# Side-chain replacements in a minibinder against LEUM_0496

The target is the UPF0637 protein LEUM_0496 from Leuconostoc mesenteroides subsp. mesenteroides. The site consists mostly of loops rich in arginine and lysine, with some hydrophobic side chains and a polar helical stretch.

Target sequence: MFRNSDFDIFEDKTLNGRMEKIRTIIDPKFEEFASIALPILNTNGQEWYAHVAKHLRRTTYAPDNTWVAFAPNKRGYKMLPHFELGIWEDNVYFYLAVEENMKPDQTNVITQKLREVSPLVRELPDSYRLSQDHMVNKTYSLLQYDDSIERYESVKHSEVLIGVEIKRGDKLWDGDGIVDTLVLAMKNLLPIYEKIK

Starting binder, 71 residues: QREFENLTEEDLENFDPAEIAEAIRVLEAYLSGGGAGSISEEEFEFIMALFDLLGDDITPYQFLEELRRMQ

Predicted starting complex, target first:
């Protein structure tokens, strides 16, 4: 499972070198977590699938993050609410994600659902974070949730992600507690997922 | 500075021209403000599969632009 030394892959600044380390070091750990997460997600009679990011179209720059997504669709995830376990140079994250791919919405359905779950988001622990873009390593307080929804509605390239981040150097990397922490985050986010799906 | 290359015929060798044209039609319907409600479940599944194949680092609008270039 993930260890603090796994962040060292980001020391390789080259596309081919970092991608080799992602595929050989990080992606197997995503698959290891998937073997734990999928049985938990599947208990509701819906089948879930893991989607490991492949970055196939990059030609110049190494990715600054990589991830596995969990969605109830074998073919894809970006046009659905999904869970995302990912890694940046300085943290691992686990989010419930609503990407910009869901924004074409004649009836405003996803934006309205995001507003309706605001009370559930406020019930999450204060340590939970918001992201506005899965390709940008910046998070915000849950207090900004309603503002994040307004941004999602009004800004073309915008997203809403809710979850946890675990910093590089955290003592969780020294033991077996990281899996339990990620599973707890997933379970805490499931009620919100169920209302926005 | 280019981060991504254009789609090539090799990238889509498992799709015939009719499938590419259908992907364009479905994506255009989806992105024009119709969303999931403007396309069938089968059409939605089809473009999700194309995104999984090609789209980890690109937006749906960039993906549509690349498909149009293949026409």
């Amino acid at each position: 499972m993930f260890r603090n030394s796994d962040f060292d892959i980001f020391e390789d600044k080259t596309l081919n070198g970092r991608m080799e380390k992602i595929r050989t070091i990080i992606d197997p750990k995503f698959e290891e977590f998937a073997s734990i997460a999928l049985p938990i997600l599947n208990t509701n009679g819906q089948e879930w699938y893991a989607h490991v990011a492949k970055h196939l179209r990059r030609t110049t720059y190494a990715p600054d993050n990589t991830w596995v997504a969990f969605a109830p669709n074998k073919r894809g995830y970006k046009m659905l609410p999904h869970f995302e376990l990912g890694i940046w140079e300085d943290n691992v994250y686990f989010y419930l994600a609503v990407e910009e791919n869901m924004k074409p919405d004649q009836t405003n359905v996803i934006t309205q659902k995001l507003r309706e779950v605001s009370p559930l988001v406020r019930e999450l622990p204060d340590s939970y974070r918001l992201s506005q873009d899965h390709m940008v390593n910046k998070t915000y307080s849950l207090l900004q949730y309603d503002d994040s929804i307004e941004r999602y509605e009004s800004v073309k390239h915008s997203e809403v992600l809710i979850g946890v981040e675990i910093k590089r150097g955290d003592k969780l990397w020294d033991g077996d507690g990281i899996v339990d922490t990620l599973v707890l985050a997933m379970k805490n986010l499931l009620p919100i997922y169920e209302k926005i799906k | 500075q280019r981060e991504f290359e254009n789609l090539t015929e090799e990238d889509l060798e498992n799709f015939d021209p009719a499938e590419i044209a259908e992907a364009i039609r479905v994506l255009e319907a989806y992105l024009s403000g119709g969303g999931a409600g403007s396309i069938s479940e089968e059409e939605f599944e089809f473009i999700m599969a194309l995104f999984d194949l090609l789209g980890d680092d690109i937006t749906p609008y960039q993906f549509l632009e690349e498909l149009r270039r293949m026409q």

All structures and binding effects here are computed, and none has been measured. Each step modifies the parent sequence, meaning the best design so far.

## Step 1: Gly33 to Thr, Met48 to Ile, Asp56 to Tyr

Binder Gly33 shares a backbone hydrogen bond with target Gln106, Met48 rests against target Asn73, Gly76, Met79 and Leu80, and Asp56 hydrogen-bonds to target Lys54, His55 and Tyr77.

The variant ranks far lower and cannot be placed reliably. Tyrosine may be too bulky here, but its effect is not isolated.

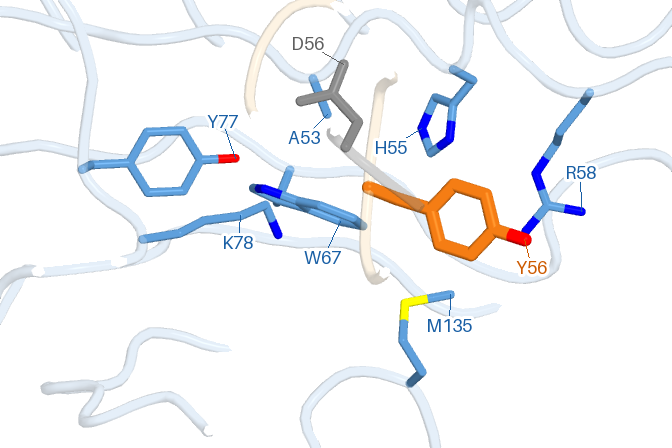
Asp56 to Tyr near target Ala53, His55 and Trp67, with the old side chain gray, the new one orange and target residues blue. These views use one predicted model apiece and draw its polar contacts as dashes; the text follows the consensus of the predictions, so the two can differ.

## Step 2: Glu45 to Asp, Met48 to Ala

In the binder's second helix, Glu45 hydrogen-bonds to target Asn73, which Met48 also touches.

This pair is predicted to bind far better and becomes the parent sequence. The binder shifts, Asp45 forms a salt bridge with target Arg75, and Ala48 only grazes the surface. Shorter side chains may let the helix settle more comfortably.

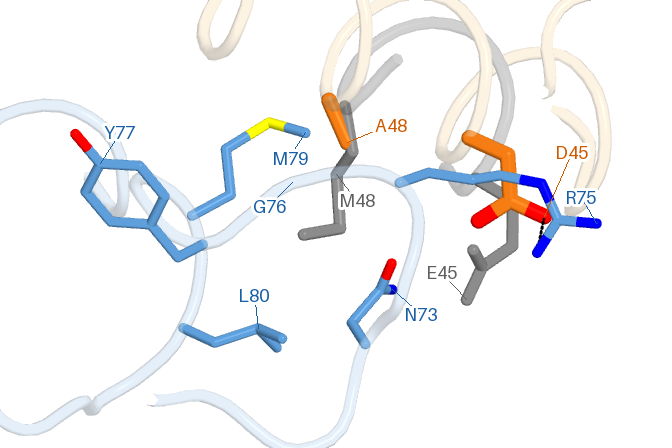
Met48 to Ala and Glu45 to Asp beside target Asn73, Arg75 and Met79.

## Step 3: Leu54 to Ala, Asp56 to Ala, Pro60 to Leu

Binder Leu54 leans on target Arg57, Asp56 contacts target Ala53, Lys54, His55 and Trp67, and Pro60 meets target Glu100 and Asn101.

The design ranks higher, so all three carry forward. Ala54's backbone bonds to target Arg57, Ala56 stays against target Ala53 and Trp67, and Leu60 reaches target Met79. Added hydrophobic contact and removal of a partly buried charge are plausible reasons.

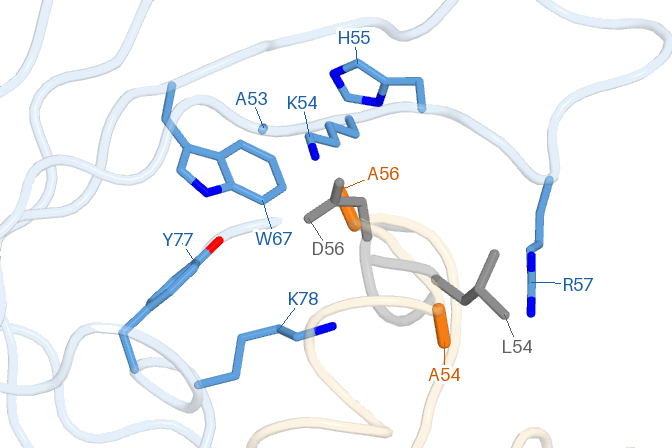
Asp56 to Ala and Leu54 to Ala near target Ala53, Arg57 and Trp67.

## Step 4: Glu5 to Asp, Ile47 to Trp, Leu60 to Met

Binder Glu5 pairs with target Lys74, while Ile47 and Leu60 both touch target Met79.

These replacements are expected to hurt and are dropped. Asp5 pairs with target Arg75, Met60 keeps leucine's partners, and Trp47 hardly reaches target Met79, suggesting that its large ring fits poorly.

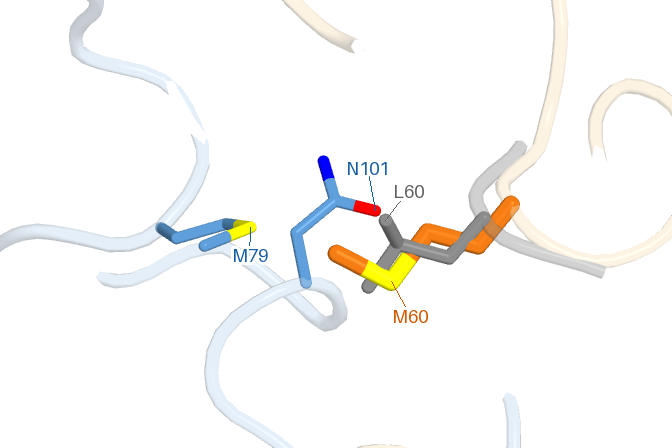
Leu60 to Met beside target Met79 and Asn101.

## Step 5: Ala49 to Gly, Tyr61 to Glu

Binder Ala49 sits against target Arg75, and binder Tyr61 against target Lys156.

The pair comes out far behind in the prediction. Glu61 makes a salt bridge with that lysine, but Gly49 nearly loses the arginine and the binder moves. Glycine may destabilize the second helix.

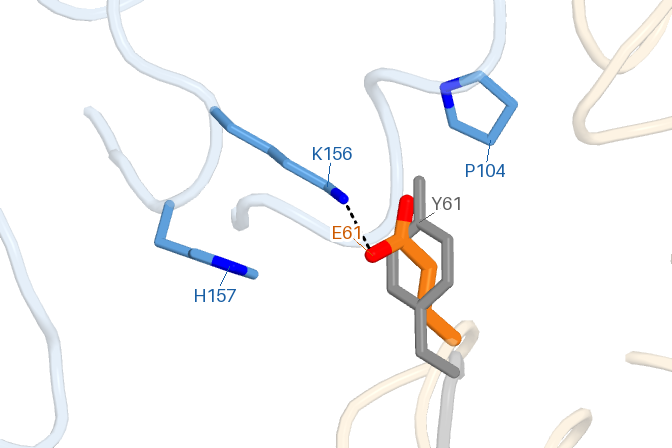
Binder Tyr61 to Glu near target Lys156 and His157.

## Step 6: Phe4 to Arg, Glu9 to His

The backbone of binder Phe4 bonds to target Arg75, and Glu9 brushes target Leu56.

The variant ranks lower. Neither new residue holds a steady contact, and neighboring backbone bonds to target Arg75 disappear. A less acidic binder may suit this basic site poorly.

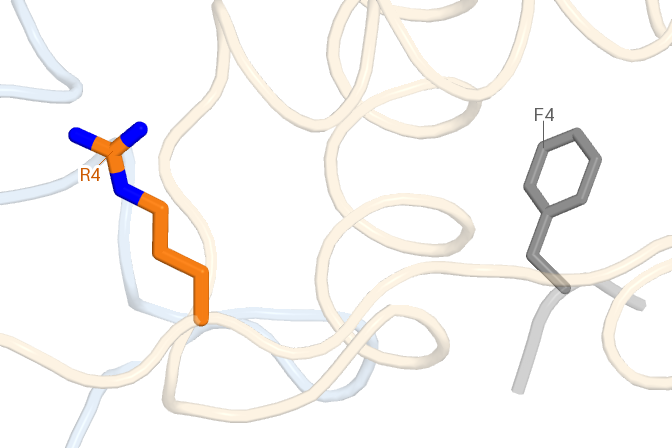
Phe4 to Arg, with the old binder overlaid on the new pose and no target residue close enough to draw.

## Step 7: Phe51 to Leu, Asp57 to Glu, Leu60 to Ala

Binder Phe51 and Leu60 both cover target Met79 and Asn101, while Asp57 engages target His55 and Arg58.

This version is predicted to bind worse. Glu57 retains its partners, but Leu51 loses target Asn101 and Ala60 loses target Met79. Thinner packing is the likely cost.

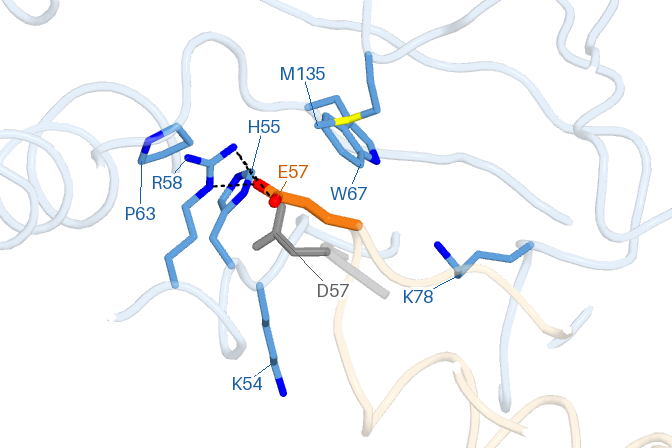
Asp57 to Glu among target His55, Arg58 and Met135.

## Step 8: Glu9 to Leu, Tyr30 to Phe

Binder Glu9 skims target Leu56. Tyr30 lies against target Met79 and Asp105 and hydrogen-bonds to target Gln106 and the Asn101 backbone.

The result ranks far lower. Leu9 gains contact with target Leu56 and Arg57, while Phe30 keeps target Met79 but loses the hydrogen bonds. The missing hydroxyl is the natural suspect, although Leu9 may contribute.

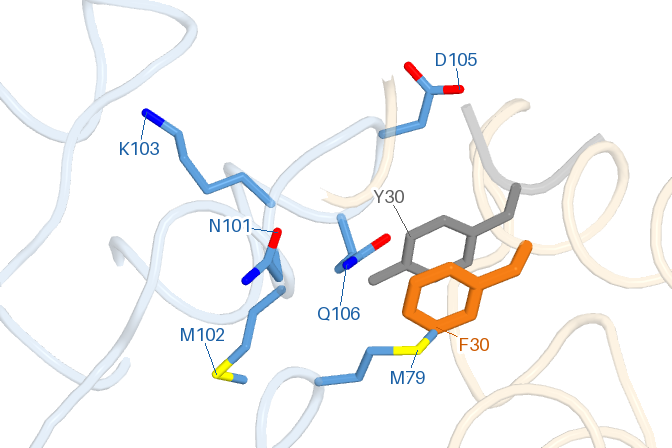
Tyr30 to Phe near target Met79, Asn101 and Gln106.

## Step 9: Ile47 to Val, Phe51 to Glu, Ala56 to Met

Binder Ile47 and Phe51 meet target Met79, and Ala56 nestles against target Ala53 and Trp67.

The combination is expected to hurt badly, and no dependable binding geometry emerges. A charge in the hydrophobic patch or crowding at binder position 56 could be responsible.

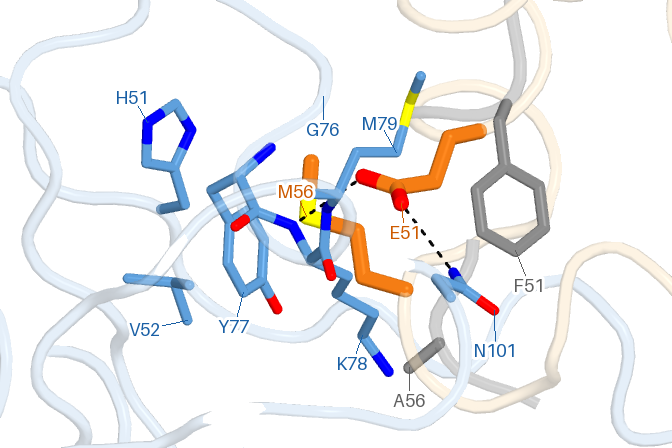
Phe51 to Glu and Ala56 to Met with target Tyr77, Lys78 and Met79.

## Step 10: Phe4 to Tyr, Ile20 to Val, Asp57 to Glu

Binder Phe4 bonds through its backbone to target Arg75, Ile20 has no lasting target contact, and Asp57 pairs with target Arg58.

The ranking is essentially unchanged, so the parent sequence stays. Tyr4 only grazes target Arg75, and Glu57 keeps the salt bridge. Glutamate seems tolerated, which points toward the other replacements in step 7.

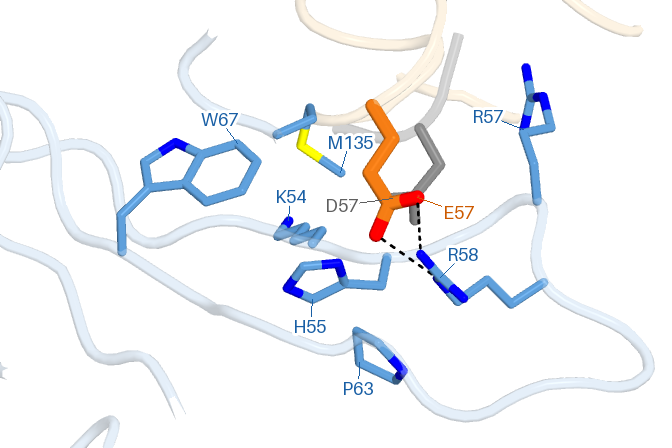
Asp57 to Glu beside target His55, Arg58 and Trp67.

## Step 11: Glu9 to His, Ala56 to Pro, Thr59 to Asn

Binder Ala56 touches target Ala53 and Trp67 and shares a backbone bond with target Lys54. Binder Glu9 and Thr59 brush target Leu56 and Glu100, respectively.

The trio comes out ahead in the prediction and becomes the parent sequence. Pro56 trades the backbone bond for contact with target His55, Asn59 stays peripheral, and His9 has no steady partner. The binder's N-terminal segment now lies along target Arg57 to Tyr61. Proline may stiffen its loop in a useful shape, though no variant tests it alone.

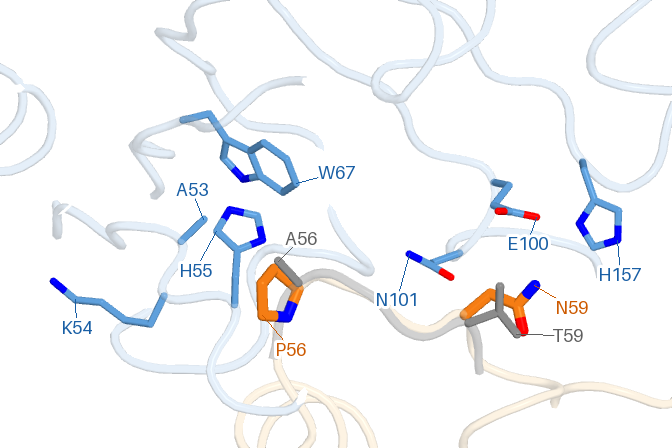
Binder Ala56 to Pro and Thr59 to Asn near target His55, Trp67 and Glu100.

## Step 12: Glu5 to Trp, Tyr30 to Asn

Binder Glu5 makes backbone bonds to target Arg57. Tyr30 touches target Met79 and hydrogen-bonds to target Asn101, Met102 and Gln106.

Predicted binding is worse. Trp5 merely rests on the arginine, and Asn30 touches only target Pro104. Asparagine is probably too short to stand in for tyrosine.

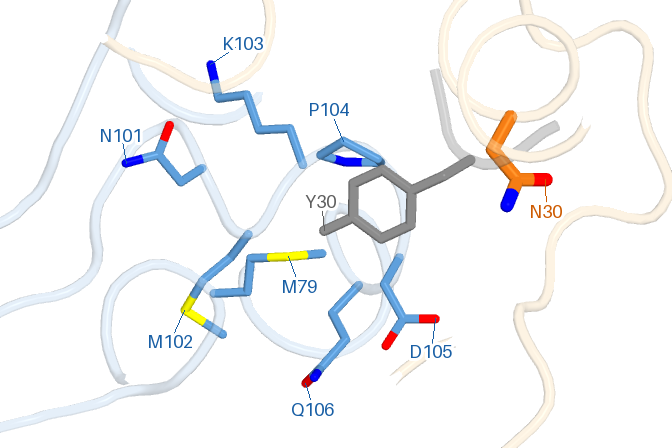
Tyr30 to Asn near target Met79, Asn101 and Pro104.

## Step 13: Glu5 to Arg, Leu7 to Asn, Asp57 to Trp

Binder Glu5 and Leu7 contact target Arg57, while Asp57 holds target His55 and Arg58.

This design ranks far lower, with no trustworthy placement. Removing acids and adding a positive charge beside these arginines probably spoils the charge match.

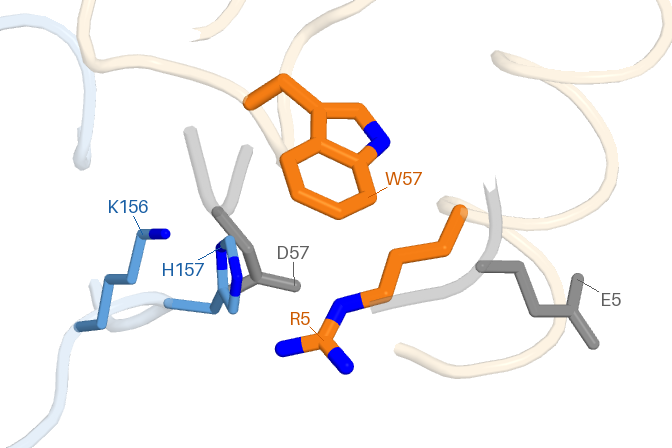
Glu5 to Arg and Asp57 to Trp, with the old binder overlaid on the new pose and target Lys156 and His157 drawn.

## Step 14: Glu3 to Asn, Ile47 to Leu, Phe51 to Leu

Binder Glu3 makes backbone bonds to target Thr59. Ile47 and Phe51 share target Met79, with Phe51 also reaching target Lys78 and Asn101.

The set falls far behind in the prediction. The binder shifts, Asn3 disengages, and Leu51 again misses target Asn101, though both leucines keep Met79. Together with step 7, this suggests that the aromatic ring matters.

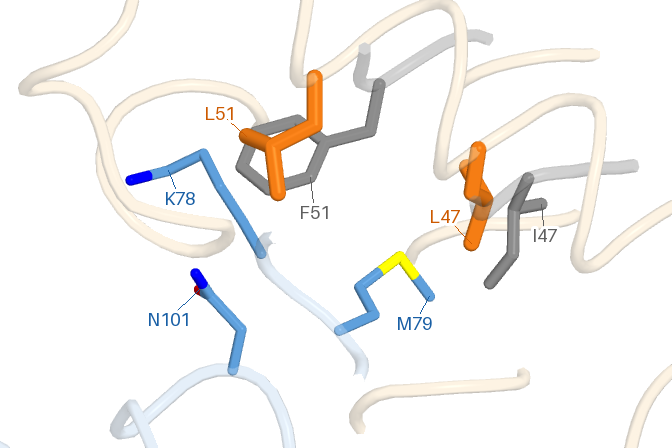
Phe51 to Leu and Ile47 to Leu beside target Lys78, Met79 and Asn101.

## Step 15: Glu5 to Asp, Tyr61 to Glu

Binder Glu5 lies along target Arg57 and Thr59, and binder Tyr61 rests on target Lys156.

The pair ranks slightly lower. Asp5 preserves the backbone bonds and Glu61 pairs with the lysine, but binder Tyr30 loses some hydrogen bonding. This mild loss suggests that Gly49 was the larger problem in step 5, although the parent sequences differ.

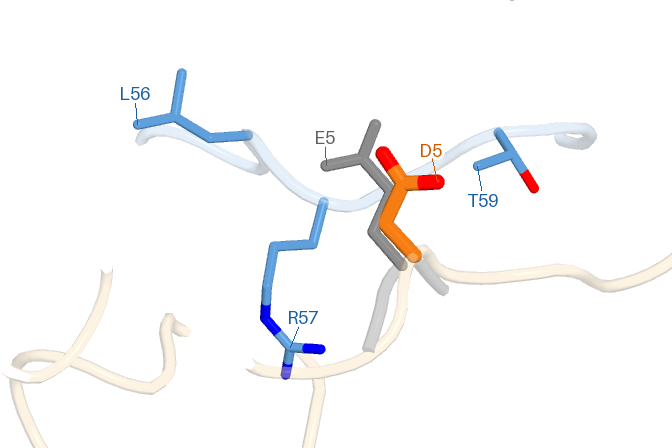
Glu5 to Asp near target Leu56, Arg57 and Thr59.

## Step 16: Phe4 to Asn, Glu5 to Arg, Ala54 to Arg

Binder Phe4 lies against target Arg57 and Arg58, and the backbones of Glu5 and Ala54 bond to target Arg57.

The variant is predicted to bind far worse, and its position is uncertain. Repulsion between the new arginines and the target's own is a reasonable guess.

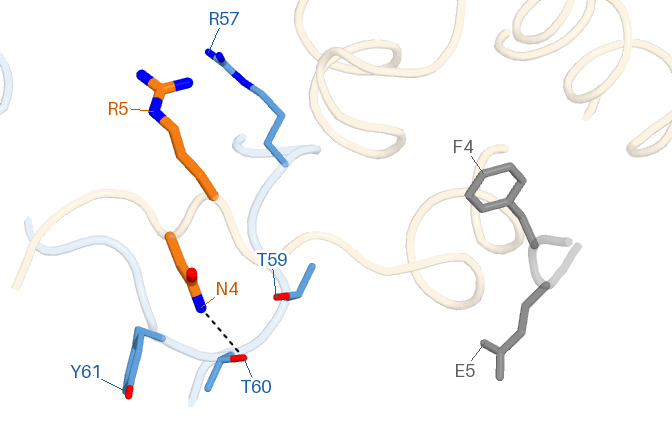
Phe4 to Asn and Glu5 to Arg near target Arg57 and Thr59, with the old binder overlaid on the new pose.

## The resulting design

The best design comes from step 11 and ranks far higher than the start, with a confidently predicted interface. It carries His9, Asp45, Ala48, Ala54, Pro56, Asn59 and Leu60.

Final sequence: QREFENLTHEDLENFDPAEIAEAIRVLEAYLSGGGAGSISEEEFDFIAALFDLAGPDINLYQFLEELRRMQ

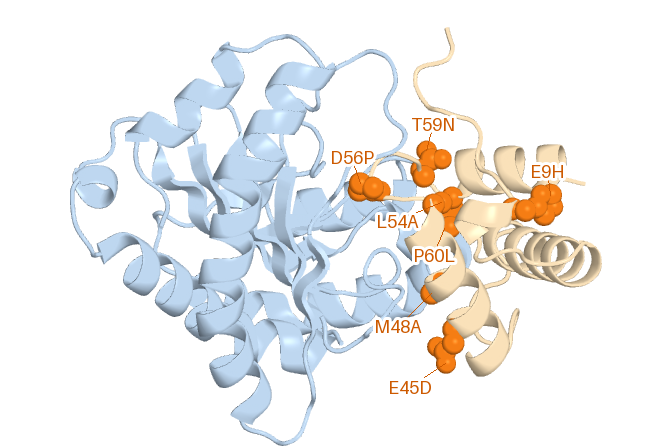
The final complex, with the target pale blue, the binder pale orange and side chains that differ from the start as orange spheres.

## What this target wants

Because replacements came in groups, preferences at single positions are inferences. The predictions favor a hydrophobic cluster around target Met79, built from binder Phe44, Ile47, Phe51 and Leu60. Binder Tyr30 adds both a ring for that cluster and a hydroxyl for the nearby polar helix.

Elsewhere on the binder, they favor alanine at 48, 49 and 54, a compact nonpolar residue such as proline at 56, and an acid at 57 facing target His55 and Arg58. The acidic N-terminal segment supplies backbone bonds to target Arg57 and Thr59.

The predictions argue against arginine near the target's basic loops, bulky residues at binder positions 56 and 57, glycine at 49, and loss of Tyr30 or Phe51.